Shaping a nanobody against an archaeal UPF0235 protein

A binder at this site on the archaeal UPF0235 protein ENH28_03680 had to satisfy mixed chemistry. Across a few strands and their adjoining loops, hydrophobic side chains lay among polar groups and charges of both signs, so a residue suited to one neighbour could offend the next. The structures and changes in binding described here were all predicted by computation, and none was measured.

Target: MKLENSIKSTSNGYLLEIIVQPGAGRNELSGFNSWRGRIEVKIKVEAKDNKANKELEKYLSEIFECRVEIVNGKKSRQKTVFIPREKSRIIDILSKGLTSH

Starting nanobody: DVQLQASGGGSVQAGGSLRLSCVASQNISSLDSMGWYRQVPGSQRERVALIARDYTFYAGSVEGRFTISRDNAKNSIYLQMNNLKPEDSAVYYCRADSDDEYWGQGTQVTVSS

Here is the predicted structure of the unmutated complex.
């Protein structure tokens, strides 16, 4: 699957399909899982209660420069987030973040 | 623990309409989102529509034909399905998301040509 398949349009922004690895050494966009159609995201906080989720929302809000919220899958590694930004900007940020690997 | 009760499925000819309902056991304004998924045998569940506080989502295959709505007073969401096609035939599931995900039982929609 192509990277763009992880991005879905809504009435007021975009959904991004992700898969999260908590307890990593740092926060980063770490890859694209083409089999699942999900962006791989490493989060430095361990998966405990909602602390990793809060760190994920904070991190994604910082890199997308808008308020990013989890809308599906708070207790799952496979999550959907909402990004109230233009598609071209989201793709630009994802491309730059993933090519730095 | 959110319990979801879905209803409104049935059989209809192509071009027809159906309205699905899903009642939640708790105040839906406290949920992160609710939505409808569908599944045909042998496939994964597909997100059809989602409603959150500030936005709605529709799968491309149903956009313009389906409308998701919410009635907080009745703790319910609905899916109005217009101009139904045979490829819309599936078991439809209501889903709610908060700290966990919750699923209702399926309701069958069958569209004959």
């Amino acid at each position: 699957m192509k990277l763009e398949n992880s991005i879905k349009s809504t009435s007021n922004g975009y959904l991004l399909e992700i898969i999260v690895q908590p307890g990593a050494g740092r926060n980063e966009l770490s890859g694209f899982n083409s089999w699942r159609g999900r962006i791989e995201v490493k989060i430095k906080v361990e998966a405990k209660d909602n602390k990793a989720n809060k760190e994920l929302e904070k991190y994604l809000s910082e890199i997308f420069e808008c308020r990013v919220e989890i809308v599906n899958g708070k207790k799952s590694r496979q999550k959907t987030v909402f990004i109230p930004r233009e598609k071209s900007r989201i793709i630009d940020i994802l491309s730059k973040g993933l090519t730095s690997h | 623990d959110v319990q979801l009760q879905a209803s409104g499925g049935g059989s209809v000819q192509a071009g027809g309409s159906l309205r699905l309902s899903c009642v939640a056991s708790q105040n839906i304004s406290s949920l992160d989102s609710m939505g409808w998924y569908r599944q045909v045998p042998g496939s994964q569940r597909e997100r059809v529509a989602l409603i959150a506080r500030d936005y709605t989502f529709y799968a491309g295959s149903v956009e313009g034909r389906f409308t998701i709505s919410r009635d907080n007073a009745k703790n319910s969401i609905y899916l109005q399905m217009n101009n139904l096609k045979p490829e819309d035939s599936a078991v439809y599931y209501c889903r709610a998301d908060s700290d966990d995900e919750y699923w209702g039982q399926g309701t069958q929609v069958t569209v004959s040509s």

Residues are numbered sequentially along each chain, not by an antibody scheme. Every swap was made in the nanobody, and each variant was built on and compared with the working design, the best up to that point.

1. F57Y added a hydroxyl to a CDR2 ring that lay against the target's Lys8, Thr10 and Leu15. The predicted binding was essentially unchanged, and Phe57 stayed. Tyrosine kept Lys8 and Leu15 but not Thr10, suggesting that either ring could cover this patch.

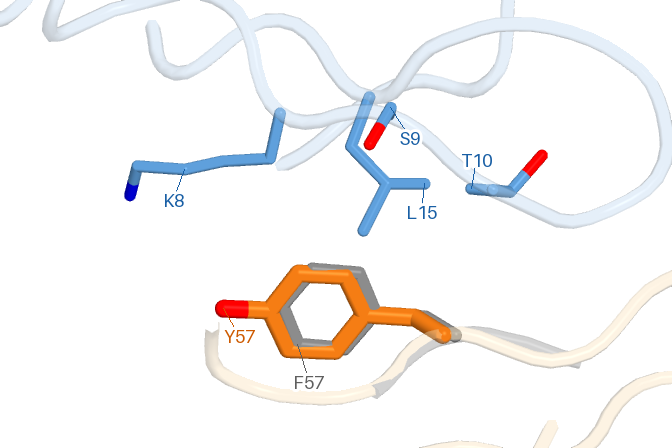
F57Y beside target Lys8, Thr10 and Leu15, with the old side chain gray, the new one orange and target residues blue. Here and below, any dashes link polar atoms that lie close in one sampled model; the description keeps to bonds found in a majority of the models.

2. D54S shortened and neutralized a CDR2 aspartate that only grazed the target's Asn12. The variant was far less likely to bind, by the model, and was dropped. It had no reliable pose, and so faint an original contact does not explain the loss.

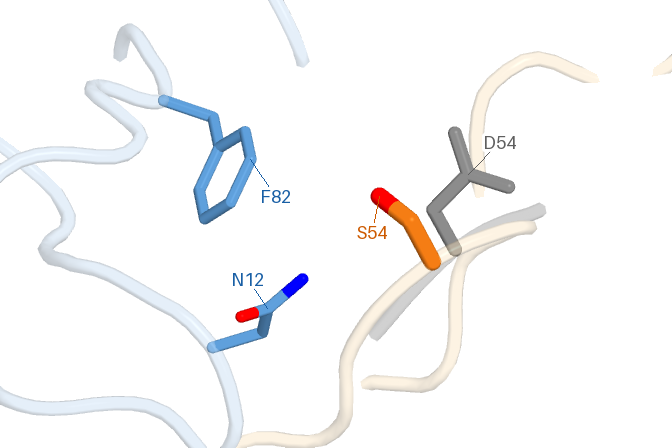
D54S with target Asn12 and Phe82.

3. T56K put lysine at a CDR2 position whose backbone hydrogen-bonded to the target's Ser11. It ranked far lower, and Thr56 remained. No dependable complex emerged; perhaps a long, charged chain fitted poorly where the two backbones met.

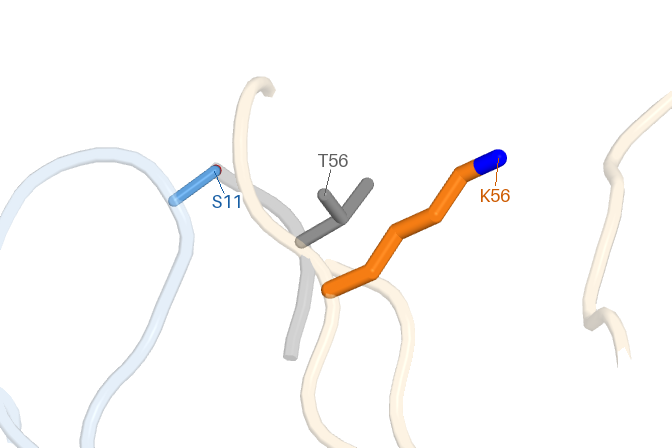
T56K next to target Ser11.

4. T56R placed arginine at the same link to the target's Ser11. The modelled interaction got weaker, so the swap was discarded. The backbone hydrogen bonds survived, but the nanobody's Tyr55 lost its packing on target Thr10 and Leu15. With lysine, this suggested that long, positive side chains here unsettled the loop.

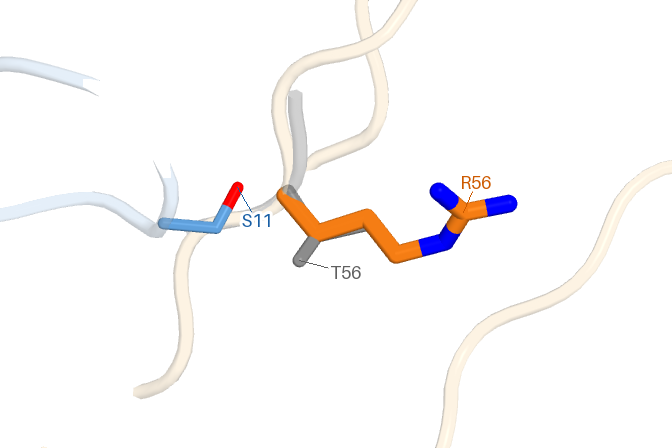
T56R next to target Ser11.

5. R95S cut back a CDR3 arginine that rested on the target's Asn72. Binding became much less likely in the model, and Arg95 was kept. The variant found no convincing placement, possibly because the arginine had supported CDR3 as well as touching the target.

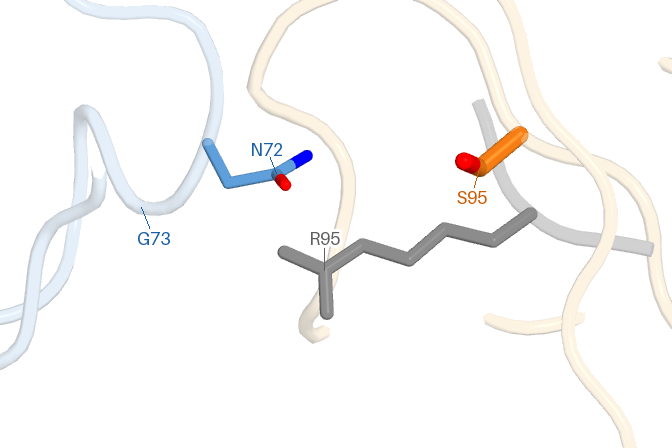
R95S near target Asn72 and Gly73.

6. A52G removed a methyl group from a CDR2 residue with no persistent target contact. This variant ranked higher and became the working design. Glycine made no steady contact either, but the nanobody's Thr56 gained a side-chain hydrogen bond to target Ser11. Extra room or backbone freedom may have let the loop settle more closely.

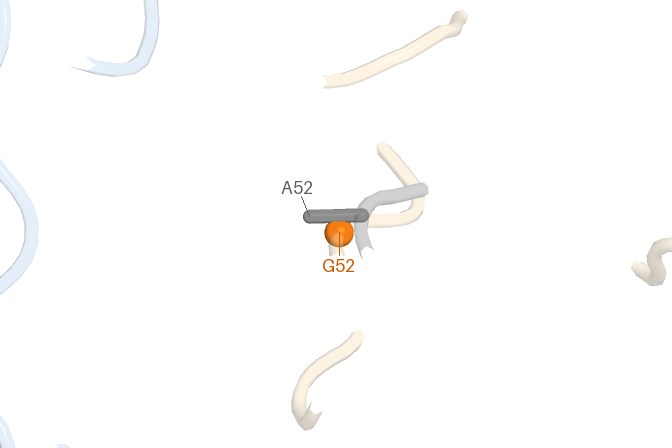
A52G, with no target residue near enough to be drawn.

7. D100Y replaced a CDR3 aspartate that, in the working design, packed against the target's Lys75 and formed a salt bridge with it. The predicted interaction weakened, leaving Asp100 in place. Tyrosine preserved the packing but could not pair with the lysine's charge, the likely cost.

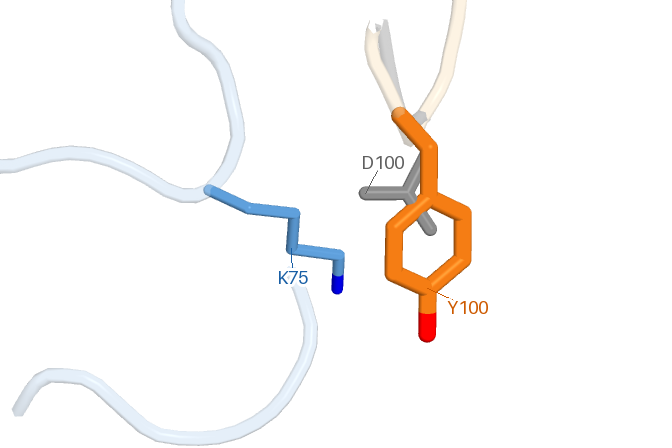
D100Y beside target Lys75.

8. R95L offered a hydrophobic side chain in place of Arg95, which by then only brushed the target's Asn72 and Gly73. It ranked lower and was set aside. Leucine barely reached Asn72, and the nanobody's Ser33 and Thr56 lost hydrogen bonds to target Asn72 and Ser11, respectively. CDR3 picked up contacts with target Val71 and Lys74, but the nanobody's Asp32 drew near the like-charged target Glu69. These scattered shifts suggested that arginine helped to seat the whole interface.

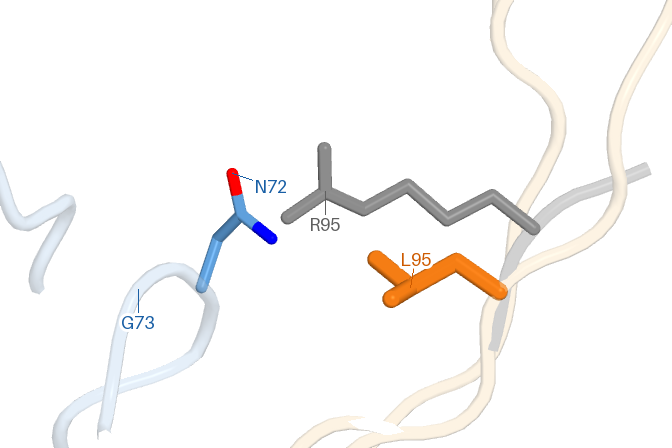
R95L near target Asn72 and Gly73.

9. L50I moved the branch point of a CDR2 leucine in light contact with the target's Leu15 and Asn72. By the model, the variant was less likely to bind, and Leu50 stayed. Isoleucine no longer reached Leu15, and the nanobody's Ser33 lost its hydrogen bond to Asn72. Shape apparently mattered even at equal size.

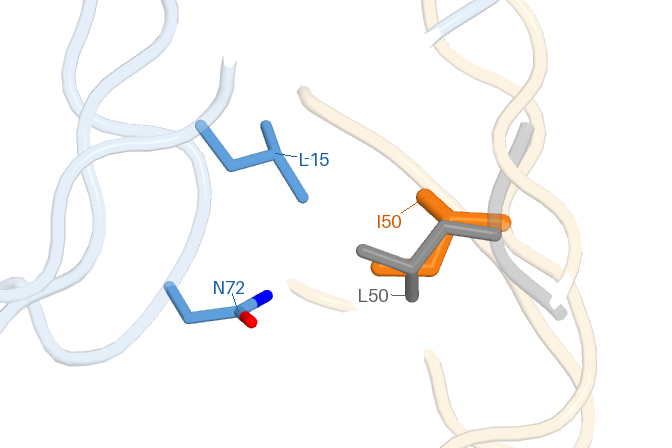
L50I with target Leu15 and Asn72.

10. Y55Q exchanged glutamine for the CDR2 ring that packed on the target's Thr10, Leu15, Val71 and Phe82. The ranking fell sharply, and the swap was rejected. No trustworthy pose remained, probably because a flexible polar amide could not replace a broad ring on this largely hydrophobic surface.

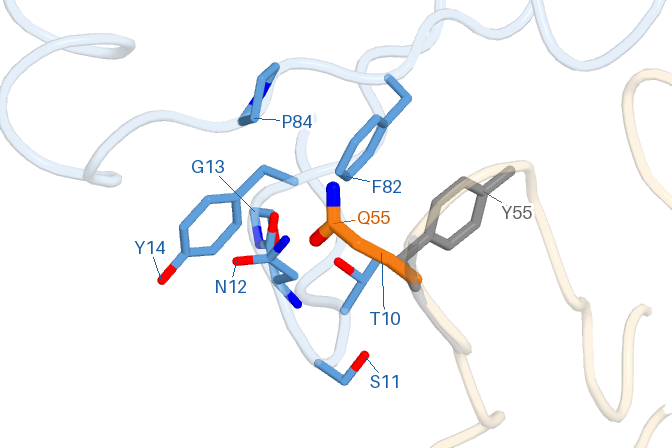
Y55Q, laid onto the earlier design's pose, near target Thr10, Asn12 and Phe82.

11. R53K altered a CDR2 arginine that formed a salt bridge with the target's Glu69 while lying close to its positively charged Arg67. The variant ranked about level, so Arg53 was retained. Lysine had no lasting target contact; losing the attraction and the repulsion together may have roughly cancelled out.

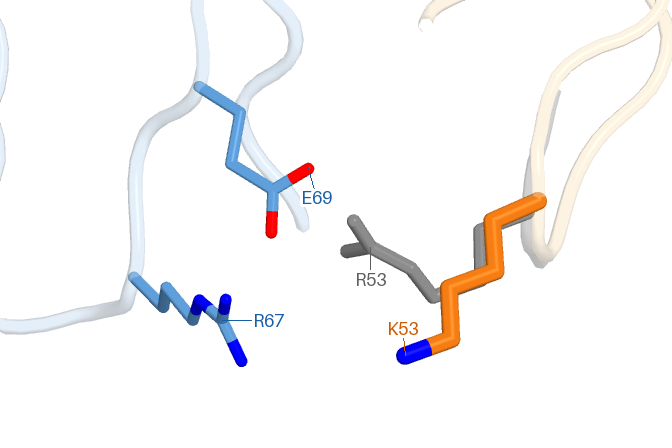
R53K with target Arg67 and Glu69.

12. F57Y returned together with D99Q in CDR3. Phe57 had packed on the target's Lys8, Thr10 and Leu15, while Asp99 had skimmed its Lys74 and Lys75. The modelled interaction got stronger, and both swaps entered the working design. Tyr57 covered Lys8 and Leu15, and Gln99 lightly touched target Asn50 as well as the lysines. These small changes offered no clear explanation. F57Y had been neutral in an earlier background, but D99Q was never tried alone, so the credit remained with the pair.

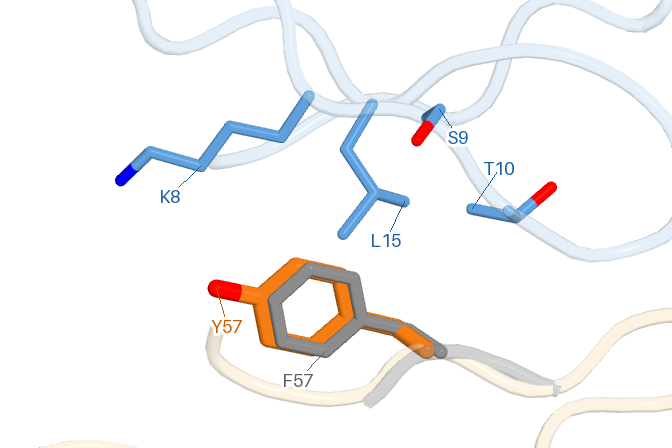
F57Y beside target Lys8, Thr10 and Leu15.

13. Y55F and Y57R changed both CDR2 tyrosines, the first packed on the target's Thr10, Leu15, Val71 and Phe82, the second on its Lys8 and Leu15. The pair was much less likely to bind, according to the model, and neither swap was kept. There was no reliable pose to inspect. Trading a ring for a positive charge beside Lys8 was a plausible cause, though this variant could not separate the swaps.

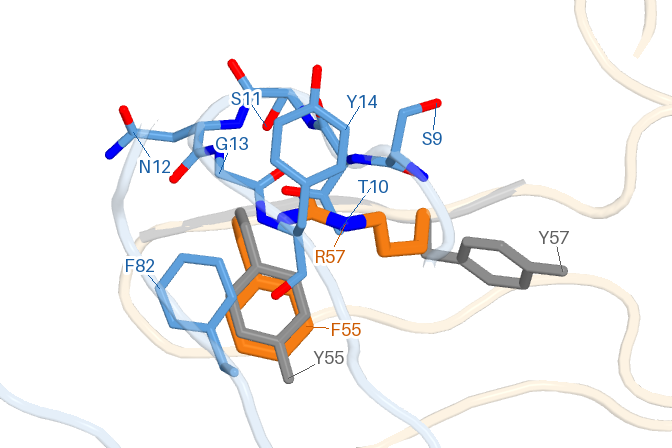
Y55F and Y57R, laid onto the earlier design's pose, near target Thr10, Ser11 and Phe82.

14. R95N substituted a short amide for the arginine at the fringe of the target's Asn72 and Gly73. Predicted binding was weaker, and Arg95 again stayed. Asparagine just touched Asn72, the nanobody's Asp100 lost its salt bridge to target Lys75, and its Asp32 approached target Glu69, as with leucine. Arginine's length and charge may have organized the nanobody's nearby acidic residues, which none of the replacements could do.

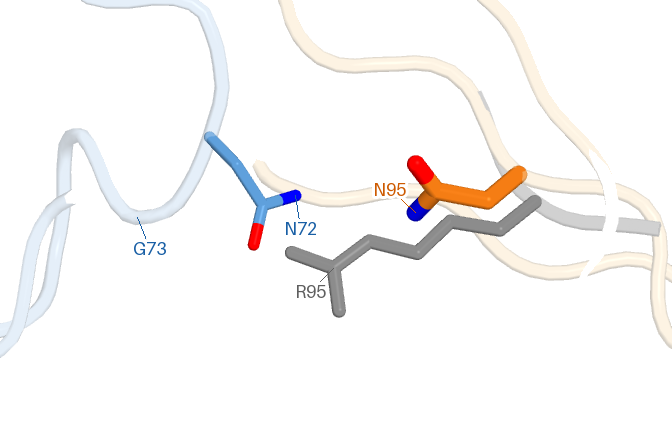
R95N near target Asn72 and Gly73.

15. D54R reversed the charge of Asp54, whose backbone now hydrogen-bonded to the target's Asn12. The variant was more likely to bind, by the model, and took over as the working design. Arginine kept that bond, formed a salt bridge with target Glu69, packed on Phe82 and hydrogen-bonded to the backbone of Arg67. These gains apparently outweighed the nearby positive charge of Arg67 and a lost hydrogen bond from the nanobody's Asp97 to target Asn72. Serine would have lacked both the reach and the charge.

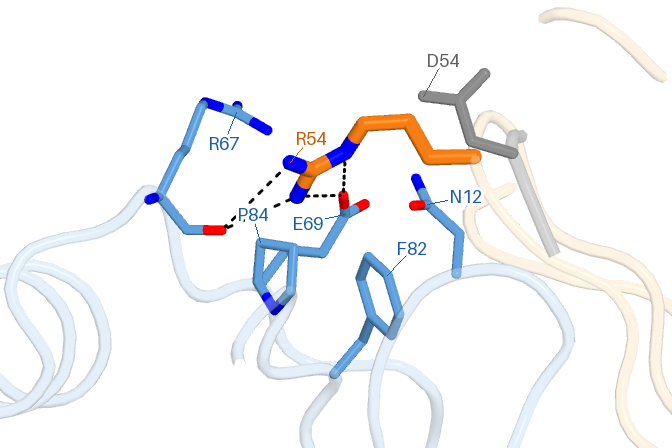
D54R among target Asn12, Arg67, Glu69 and Phe82.

16. Y55F, this time alone, took the hydroxyl off the ring lying on the target's Thr10, Leu15, Val71 and Phe82. The modelled interaction strengthened, and the swap was carried forward. Phenylalanine kept the same packing, while the nanobody's Ser33 and Asp97 regained hydrogen bonds to target Asn72, and Asp97 added one to the backbone of Gly73. A plain ring probably sat more comfortably on the hydrophobic patch. This also pointed to Y57R as the trouble in variant 13, although Arg54 had arrived since.

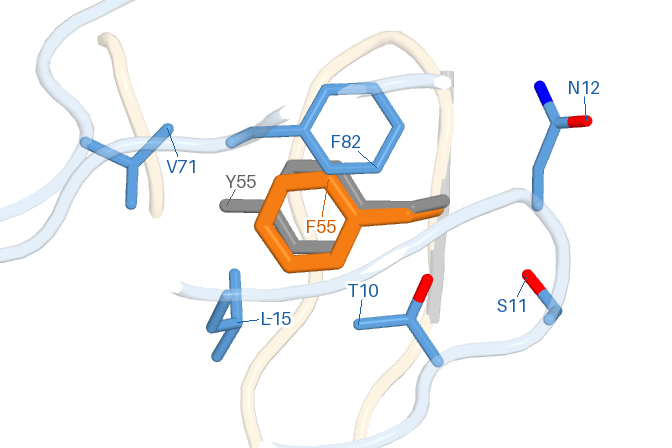
Y55F against target Thr10, Leu15, Val71 and Phe82.

17. F55I replaced that ring, still on the target's Thr10, Leu15, Val71 and Phe82, with a branched aliphatic chain. It ranked far lower, and Phe55 stayed. Isoleucine held Thr10 and Phe82 but missed Leu15 and Val71, and the nanobody's Arg54 lost its hydrogen bond to the target's Arg67 backbone. Hydrophobicity alone seemed insufficient without a ring's breadth.

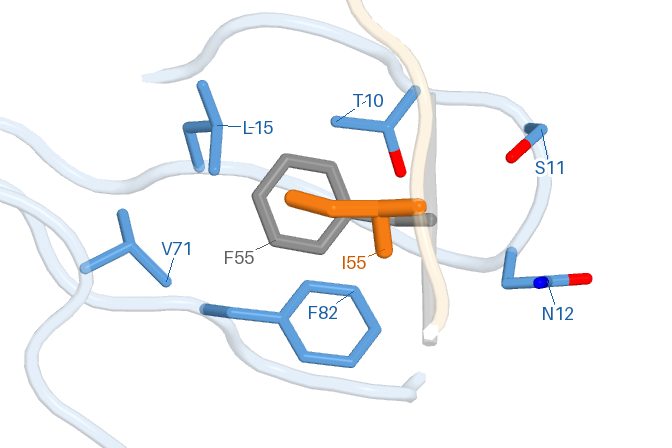
F55I against target Thr10, Leu15, Val71 and Phe82.

The best design overall was variant 16, carrying A52G, D54R, Y55F, F57Y and D99Q. It ranked far higher than the starting nanobody, and its interface was predicted with confidence.

Final nanobody: DVQLQASGGGSVQAGGSLRLSCVASQNISSLDSMGWYRQVPGSQRERVALIGRRFTYYAGSVEGRFTISRDNAKNSIYLQMNNLKPEDSAVYYCRADSQDEYWGQGTQVTVSS

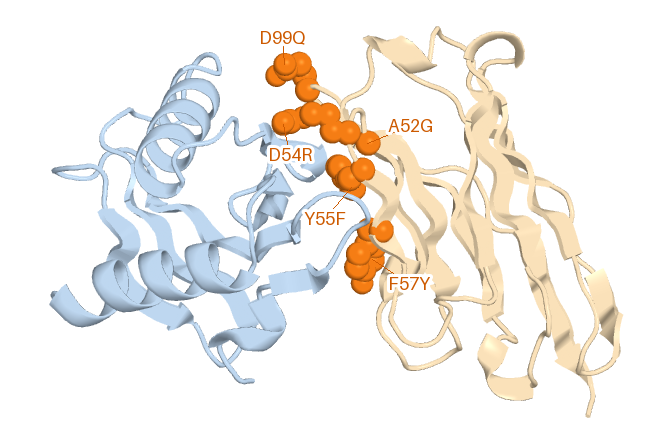
The whole final complex, with the target pale blue, the nanobody pale orange and side chains that differ from the start as orange spheres.

For this target, the predictions favored an interface built around CDR2. They preferred an aromatic ring at nanobody position 55, best phenylalanine, across target Thr10, Leu15, Val71 and Phe82, and either phenylalanine or tyrosine at 57 against Lys8 and Leu15. Around those rings they favored arginine at 54 reaching target Glu69, a compact threonine at 56 bonded to Ser11, and glycine at 52. The nanobody's Ser33, Tyr37, Arg47 and Asp97 hydrogen-bonded to target Asn72, while Asp32 and Arg47 paired with target Lys74 and Glu17, respectively, though none of these nanobody positions was varied. The predictions also favored keeping Leu50, Arg95 and Asp100, the last beside target Lys75. They disfavored a nonaromatic residue at 55, serine at 54, long positive chains at 56 and probably arginine at 57, and they warned against treating a lightly touching residue such as Arg95 as expendable.